Biochemist: The target is a heme-binding protein from Bacillota: MEMNMDLAKKIVDTCYEDAKKKGLDMVFAVVNKHGELLAFNRMDEALLVSTKLAENKAWTAAALKMSTAELNLLIQPGGEFYGLQNFQDGRVVPFAGGIPLKSGDKIIGAVGVSGGSGEEDAGVCQAGVDYFNSL

The starting binder is a nanobody, numbered sequentially along its chain: QVQLQESGGGLVQAGGSLRLSCAASGSTSSFVFMGWYRQAPGKEREFVAGIIGDFLTKYADSVKGRFTISRDNDTVYLQMNSLKPEDTAVYYCAALRRRYGRVSEDDFYWGQGTQVTVSS

Predicted structure:
């Protein structure tokens, strides 16, 4: 399966519907395997900071081929990857809500979500990923 | 259940070399991270070397240029060269299971440890 704009839009729409059901105000982004933004929606009341965070969570997950929740566990005080958050002028985001999209053994893109708690961001992000995995 | 088994520890003279290995068993899960930590008597456990996926490596400053981490599927290795008495510690293998957004601290697995002793 290949990433394209039509698929990216459907993934963002799925995340939006899940956020709406949960009463959350969020931002959603999908990037391709190169970290290029393909789809983006910002709910009217989402925080300004969530705009950049959602995109950067998607970018981080694509770039490191891991979820930002997984990355968060590796960036502990005194830990090995503590300084990684300074990579690319702070673009690496170590907060939950970014998850790579995998087709077979290949990462074809990633989803990013921001606007709630870490658990809320991860859960809404996972809804988009679950839709993708059902295809 | 995931279990991590270290091997390759032992007693070596300063300036010598050892190669540690750690194999994961009891699981078909992939790991986003595998690495090595060590704990000397009376000290806290500290990071030694780690690899994210199969491409992004990082080393503690105290071992850079002397230790090399490598990975083959669910087995991780630590080649330790130019060993010093200060490298004496129990070395622990660690791995983080891939769970994406559902990951938690329970997805970190630790081995039992292997003793490395470097005599002067």
């Amino acid at each position: 399966m290949e990433m394209n704009m039509d698929l990216a839009k459907k993934i963002v729409d799925t995340c939006y519907e899940d956020a709406k059901k949960k009463g959350l105000d969020m931002v959603f982004a999908v990037v391709n395997k190169h970290g290029e933004l393909l789809a983006f929606n910002r709910m009217d009341e989402a925080l300004l900071v969530s705009t950049k965070l959602a995109e950067n969570k998607a970018w981080t997950a694509a770039a490191l081929k891991m979820s930002t929740a997984e990355l968060n566990l590796l960036i502990q005080p005194g830990g090995e990857f503590y300084g990684l958050q300074n990579f690319q002028d702070g673009r690496v985001v170590p907060f939950a809500g970014g998850i790579p999209l995998k087709s077979g053994d290949k990462i074809i893109g990633a989803v990013g979500v921001s606007g709630g708690s870490g658990e809320e961001d991860a859960g809404v992000c996972q809804a988009g990923v679950d839709y993708f995995n059902s295809l | 259940q995931v279990q991590l088994q270290e091997s390759g520890g032992g007693l070596v003279q300063a300036g010598g070399s050892l190669r540690l290995s750690c194999a994961a068993s009891g699981s078909t899960s992939s790991f986003v991270f595998m690495g090595w930590y060590r704990q000397a008597p009376g000290k806290e456990r500290e990071f030694v070397a780690g690899i994210i996926g199969d491409f992004l490596t990082k080393y503690a400053d105290s071992v850079k240029g002397r230790f090399t981490i490598s990975r083959d599927n669910d087995t991780v290795y630590l080649q330790m060269n130019s060993l010093k008495p200060e490298d004496t510690a129990v070395y622990y293998c660690a791995a983080l299971r891939r769970r994406y957004g559902r990951v938690s601290e329970d997805d970190f697995y630790w081995g039992q440890g292997t003793q490395v002793t470097v005599s002067s």

Where do they meet?

Structural biologist: Mainly around target Leu64 to Leu74. The nanobody's CDR1 and CDR2 cover Met66, Leu74 and Phe81, while CDR3 hydrogen-bonds to Ser67 and Glu70 and reaches Asp130. All structures and binding effects here are predicted, not measured. Each round edits the template, the best nanobody so far.

Biochemist: Is Tyr100Asp, in CDR3, likely to harm binding?

Structural biologist: Yes, likely very harmful. Tyr100 rests against target Ile99 and Pro100, and its backbone hydrogen-bonds to Ser67 and Glu70. With aspartate, no reliable pose emerges. Added negative charge near Glu70 may be costly in this sequence. The template stays.

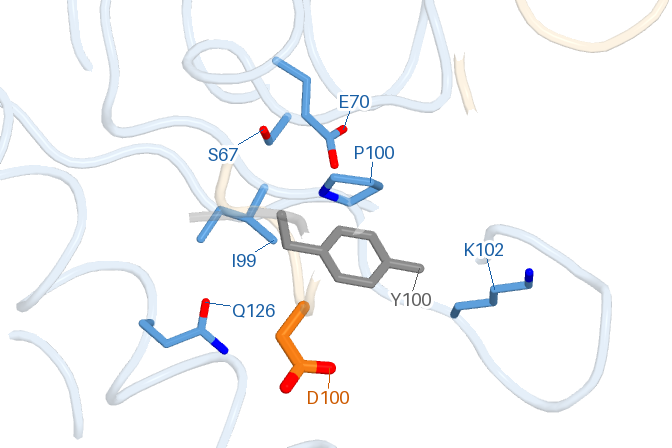
Tyr100Asp overlaid near target Glu70, Ile99 and Pro100, with the old side chain gray, the new orange and target residues blue. Each close-up shows one of several predicted models, with close polar atoms joined by dashes; a bond that most other predictions lack is treated as absent in the text.

Biochemist: Would Arg97Thr, also in CDR3, disrupt binding?

Structural biologist: Yes, predicted binding is badly disrupted, so it is dropped. Arg97 only grazes target Glu70, so contacts don't explain why the pose becomes uncertain. Its charge or a role in shaping the loop may matter.

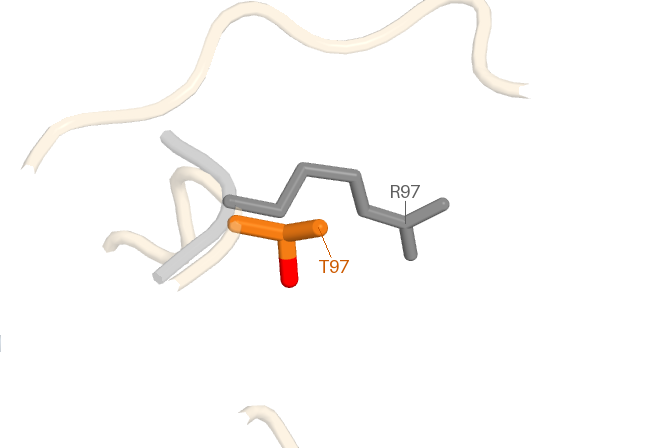
Arg97Thr, with no target residue near enough to draw.

Biochemist: If Tyr100Leu, Arg102Lys and Phe108Tyr were the only differences, would binding stay the same?

Structural biologist: No, it is predicted to fall sharply, and we keep the template. Besides Tyr100's contacts, these CDR3 edits put at risk Arg102's salt bridge to target Asp130 and Phe108's packing against Leu73 and Leu74. The variant has no dependable pose, and no single edit can be blamed.

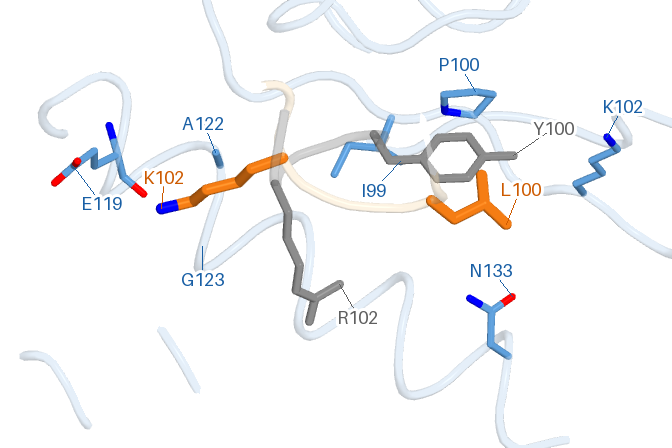
Tyr100Leu and Arg102Lys overlaid near target Ile99, Pro100 and Ala122.

Biochemist: Is Phe55Gly, in CDR2, likely to be harmful?

Structural biologist: No, likely beneficial, and it becomes the template. Phe55 leans on target Leu64, whereas glycine makes no lasting contact. Meanwhile, binder Lys58 picks up target Phe87. Perhaps a more flexible loop settles differently, offsetting the lost packing.

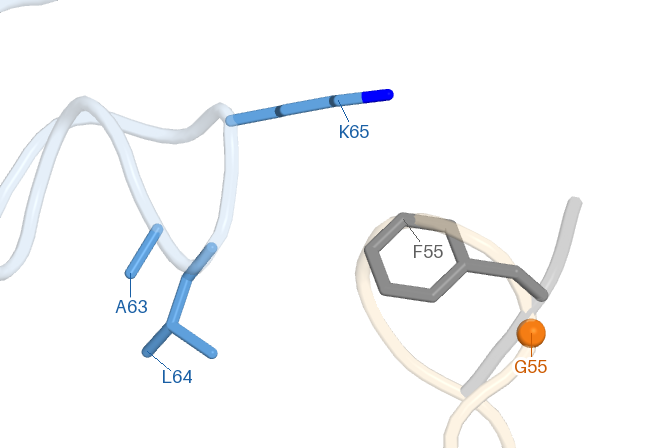
Phe55Gly beside target Ala63, Leu64 and Lys65.

Biochemist: Would Gly55Phe, Tyr100Asp and Glu105Arg together disrupt binding?

Structural biologist: No, they enhance predicted binding, and all are carried forward. Phe55 returns to target Leu64 and adds Lys65. Asp100 keeps the backbone bonds to Ser67 and Glu70, despite Glu70's like charge, and touches Ile99 instead of Pro100. Binder Gly101 gains a backbone bond to target Gln126, though binder Arg98 nears the positive target Lys102 and binder Phe47 loses target Leu84.

This sequence differs from the first round's variant only by Glu105Arg, so that edit makes the difference when Asp100 is present. Arg105 merely brushes target Leu73 and Gln76; it may act by offsetting CDR3's added negative charge.

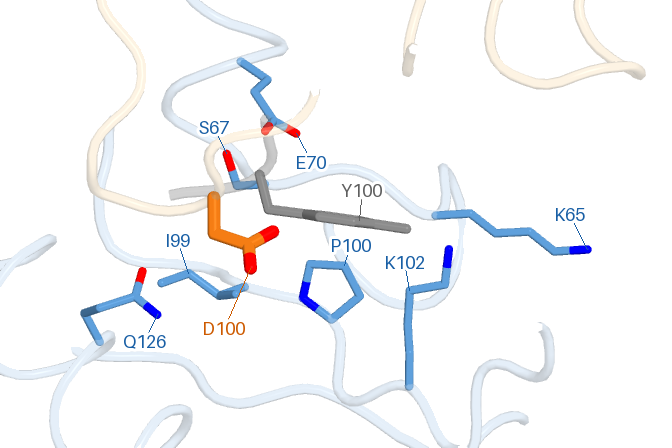
Tyr100Asp among target Ser67, Glu70, Ile99 and Gln126.

Biochemist: With Ile52Ser as the only change, would binding hold steady?

Structural biologist: No, the prediction drops steeply, so Ile52 stays. This CDR2 residue fits against target Met66, Leu74 and Phe81. A small, polar serine probably cannot cover that greasy patch, and no convincing pose remains.

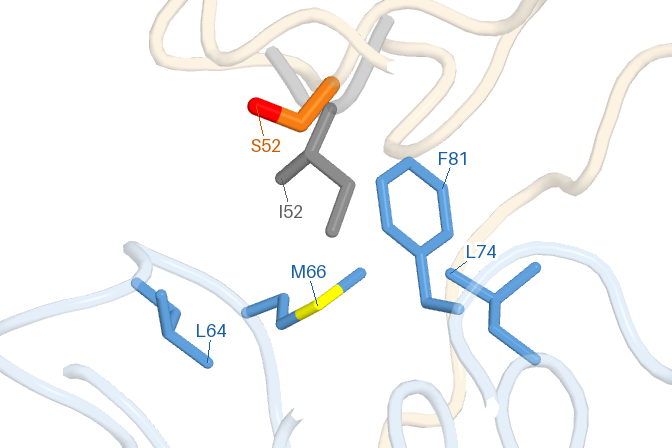
Ile52Ser overlaid near target Met66, Leu74 and Phe81.

Biochemist: Are Ile52Phe, Phe55Trp and Arg98Trp likely to be harmful?

Structural biologist: Yes, likely very harmful, and none is kept. Larger rings might crowd target Met66 and Leu64, and Arg98's hydrogen bond to the backbone of target Lys65 is at stake. Without a trustworthy pose, these causes can't be separated.

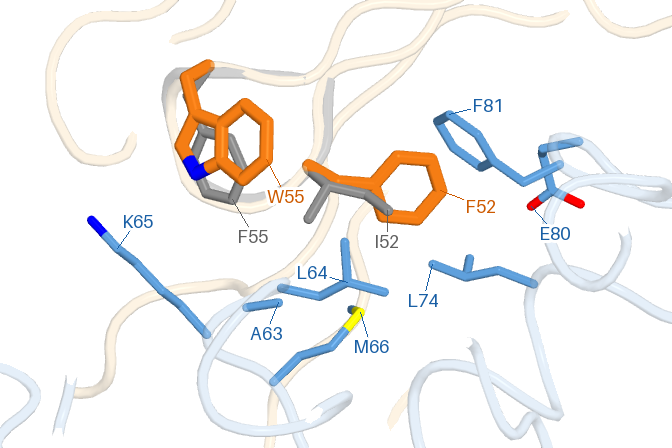
Ile52Phe and Phe55Trp overlaid near target Leu64, Met66 and Phe81.

Biochemist: Would Val103Ile, in CDR3, disrupt binding?

Structural biologist: Yes, severely in the prediction, so valine remains. It nestles against Ala69, Glu70 and Leu73 on a target helix. Isoleucine adds just one carbon, yet the pose becomes unreliable, suggesting a snug space.

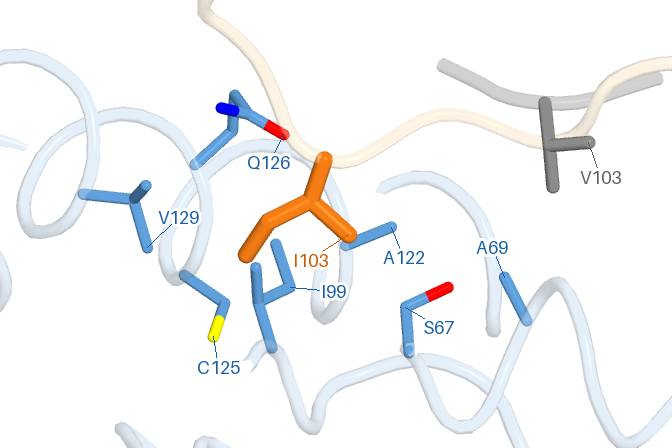
Val103Ile overlaid near target Ala69, Ile99 and Ala122.

Biochemist: If only Arg102Ser were changed, would binding be the same?

Structural biologist: No, it is expected to weaken greatly, and the template stands. Arg102 lies along target Gln126 and pairs with Asp130. Serine has neither the reach nor the charge, which plausibly explains the lack of a settled pose.

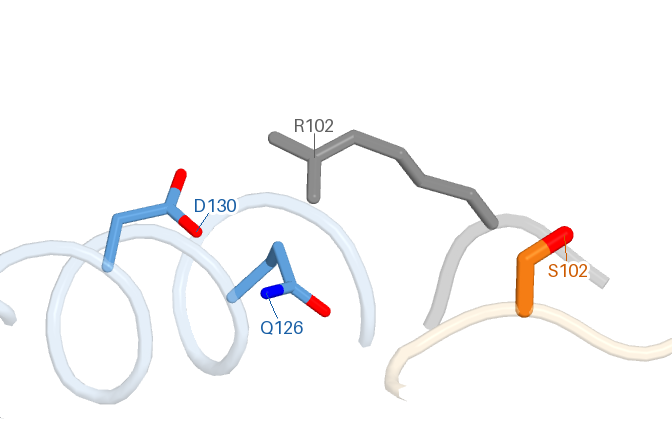
Arg102Ser near target Gln126 and Asp130.

Biochemist: Is Val32Gly, in CDR1, likely to hurt?

Structural biologist: Yes, likely a large loss, so it is discarded. Val32 presses against target Met66 and Glu70. Glycine removes that side chain and may loosen the loop, and the nanobody is no longer placed with confidence.

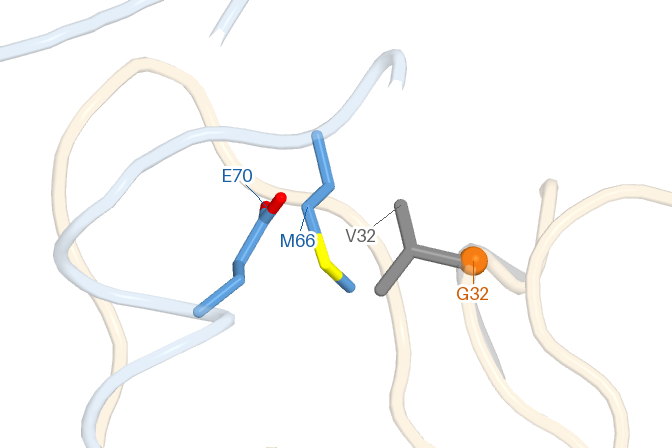
Val32Gly overlaid near target Met66 and Glu70.

Biochemist: Would Val32Gly with Phe33Tyr and Gly50Thr disrupt binding?

Structural biologist: Yes, modelled binding is heavily disrupted, and the template is unchanged. Binder Phe33 contacts target Leu74 and Phe81, while Gly50 in CDR2 hardly reaches Phe81. No clear pose forms, but Val32Gly does that alone, so we learn little about the other edits.

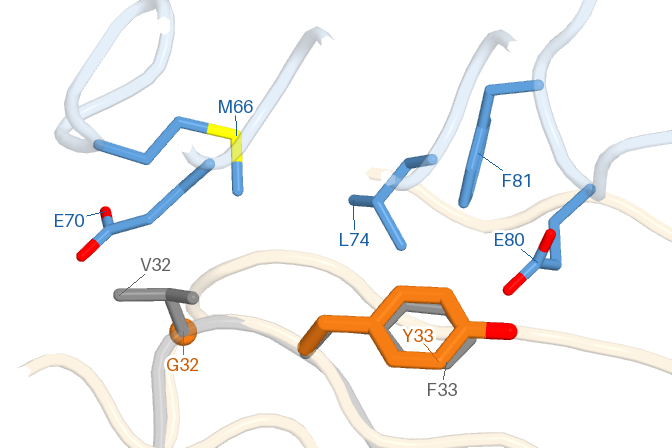
Phe33Tyr and Val32Gly overlaid near target Met66, Leu74 and Phe81.

Biochemist: If Phe33Tyr were the sole difference, would binding remain the same?

Structural biologist: No, it is predicted to increase, making this the template. The CDR1 ring still meets target Leu74 but no longer Phe81. The hydroxyl shows no new hydrogen bond, so the contacts leave the gain unexplained.

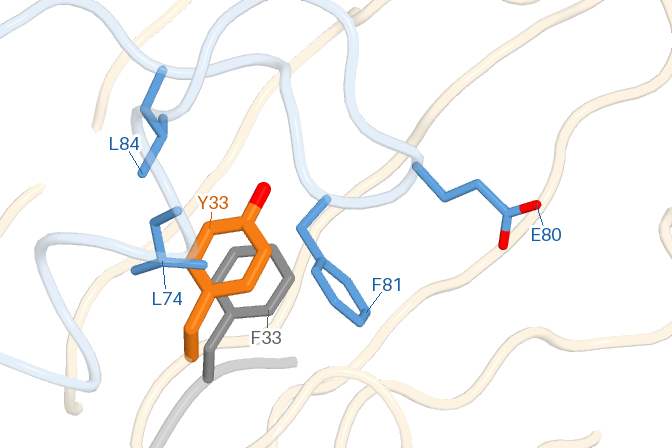
Phe33Tyr near target Leu74, Glu80 and Phe81.

Biochemist: Is Arg98Ser, in CDR3, likely to be harmful?

Structural biologist: Yes, likely very harmful, so arginine is retained. Arg98 hydrogen-bonds to the backbone of target Lys65 and lies against Lys102. Serine would relieve the like-charge pairing with Lys102, yet gives no credible pose. The long reach to that backbone probably matters more.

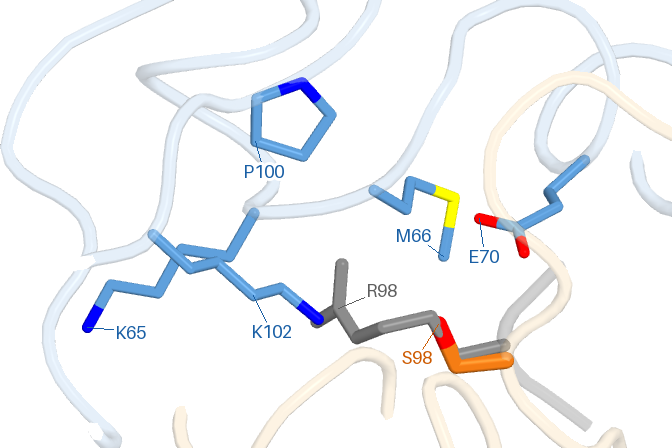
Arg98Ser near target Lys65 and Lys102.

Biochemist: Would Ile52Leu, Phe55His and Leu96Gln disrupt binding?

Structural biologist: Yes, predicted binding suffers greatly, and all are set aside. Ile52 covers target Met66 and Leu74, Phe55 covers Leu64 and Lys65, and Leu96 in CDR3 meets Glu70 and Leu74. Altered shape and added polarity may spoil this packing, but no firm pose emerges and no edit is isolated.

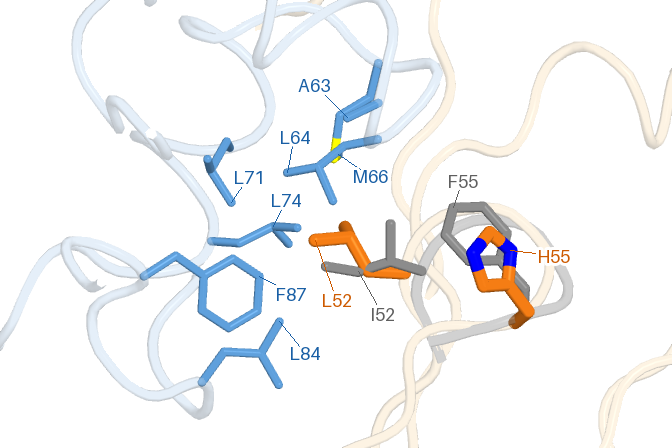
Ile52Leu and Phe55His overlaid near target Leu64, Met66 and Leu74.

Biochemist: With Val32Pro alone, would binding be unchanged?

Structural biologist: No, it is computed to decrease sharply, so Val32 stays. Proline is similar in size but restricts the backbone, and the pose becomes doubtful. Together with the glycine result, this suggests that fitting target Met66 and Glu70 takes both valine's shape and a suitable loop conformation.

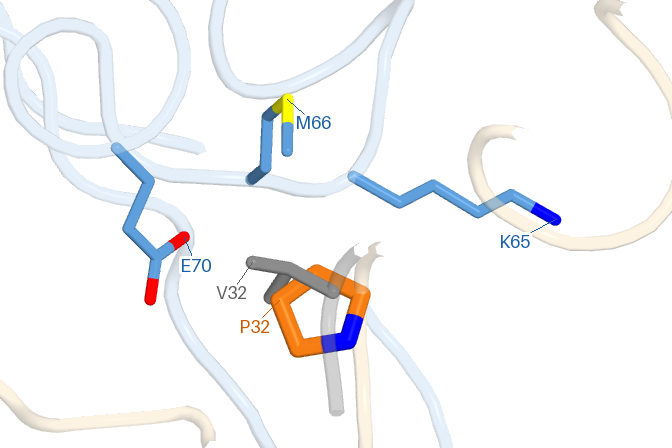
Val32Pro near target Lys65, Met66 and Glu70.

Biochemist: Is Phe108Pro likely to harm binding?

Structural biologist: Yes, likely by a wide margin, and it isn't kept. Phe108 rests on target Leu74, whereas proline meets Phe81 in a shifted pose. Binder Tyr37, Ile52 and Phe55 gain target Phe81, Leu71 and Ala63, respectively, but Val32 loses Met66 and Glu70, and Tyr33 loses Leu74. The new contacts apparently cannot replace CDR1's hold.

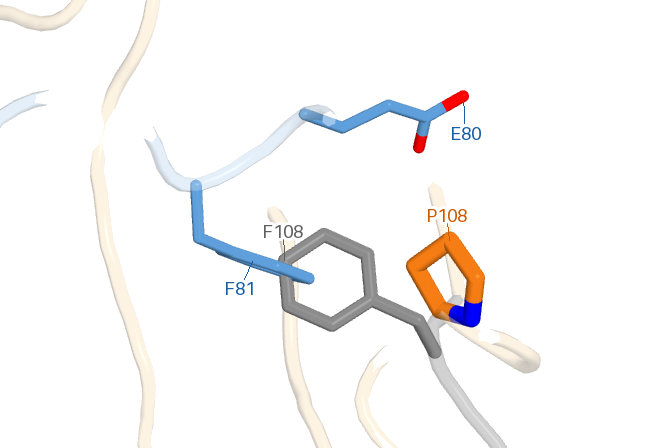
Phe108Pro near target Glu80 and Phe81, with the earlier binder overlaid on the new pose.

Biochemist: Which design is best overall?

Structural biologist: The one carrying Phe33Tyr, Tyr100Asp and Glu105Arg, which has a confidently modelled interface and far better predicted binding than the start: QVQLQESGGGLVQAGGSLRLSCAASGSTSSFVYMGWYRQAPGKEREFVAGIIGDFLTKYADSVKGRFTISRDNDTVYLQMNSLKPEDTAVYYCAALRRRDGRVSRDDFYWGQGTQVTVSS

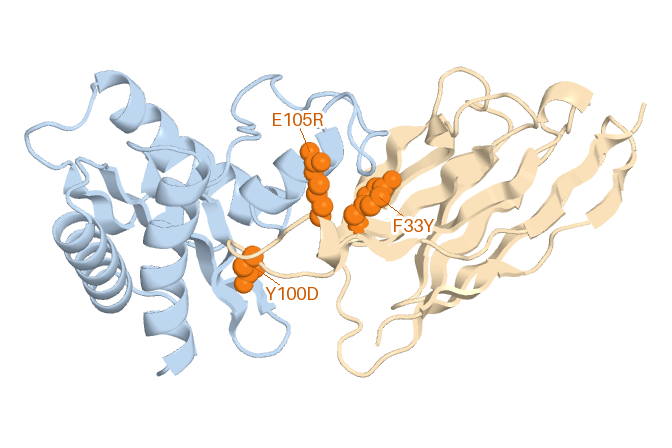
The final complex, with the target pale blue, the binder pale orange and side chains that differ from the start as orange spheres.

Biochemist: So what does this target want from a binder?

Structural biologist: The predictions favor well-fitted hydrophobic cover for target Met66, Leu74 and the neighboring helix surface, from binder Val32, Ile52, Leu96, Val103 and Phe108, with tyrosine preferred to phenylalanine at 33. Phe55 covers target Leu64 but seems less essential.

They also favor a CDR3 whose backbone at 99 to 101 bonds to target Ser67, Glu70 and Gln126, flanked by long arginines: Arg98 for the Lys65 backbone and Arg102 for Asp130. Arg97 is worth keeping despite its scant contact, and Asp100 is favored only alongside Arg105.

They argue against shortening the arginines at 97, 98 and 102, placing serine at 52, enlarging Val103, or introducing glycine at 32 or proline at 32 or 108.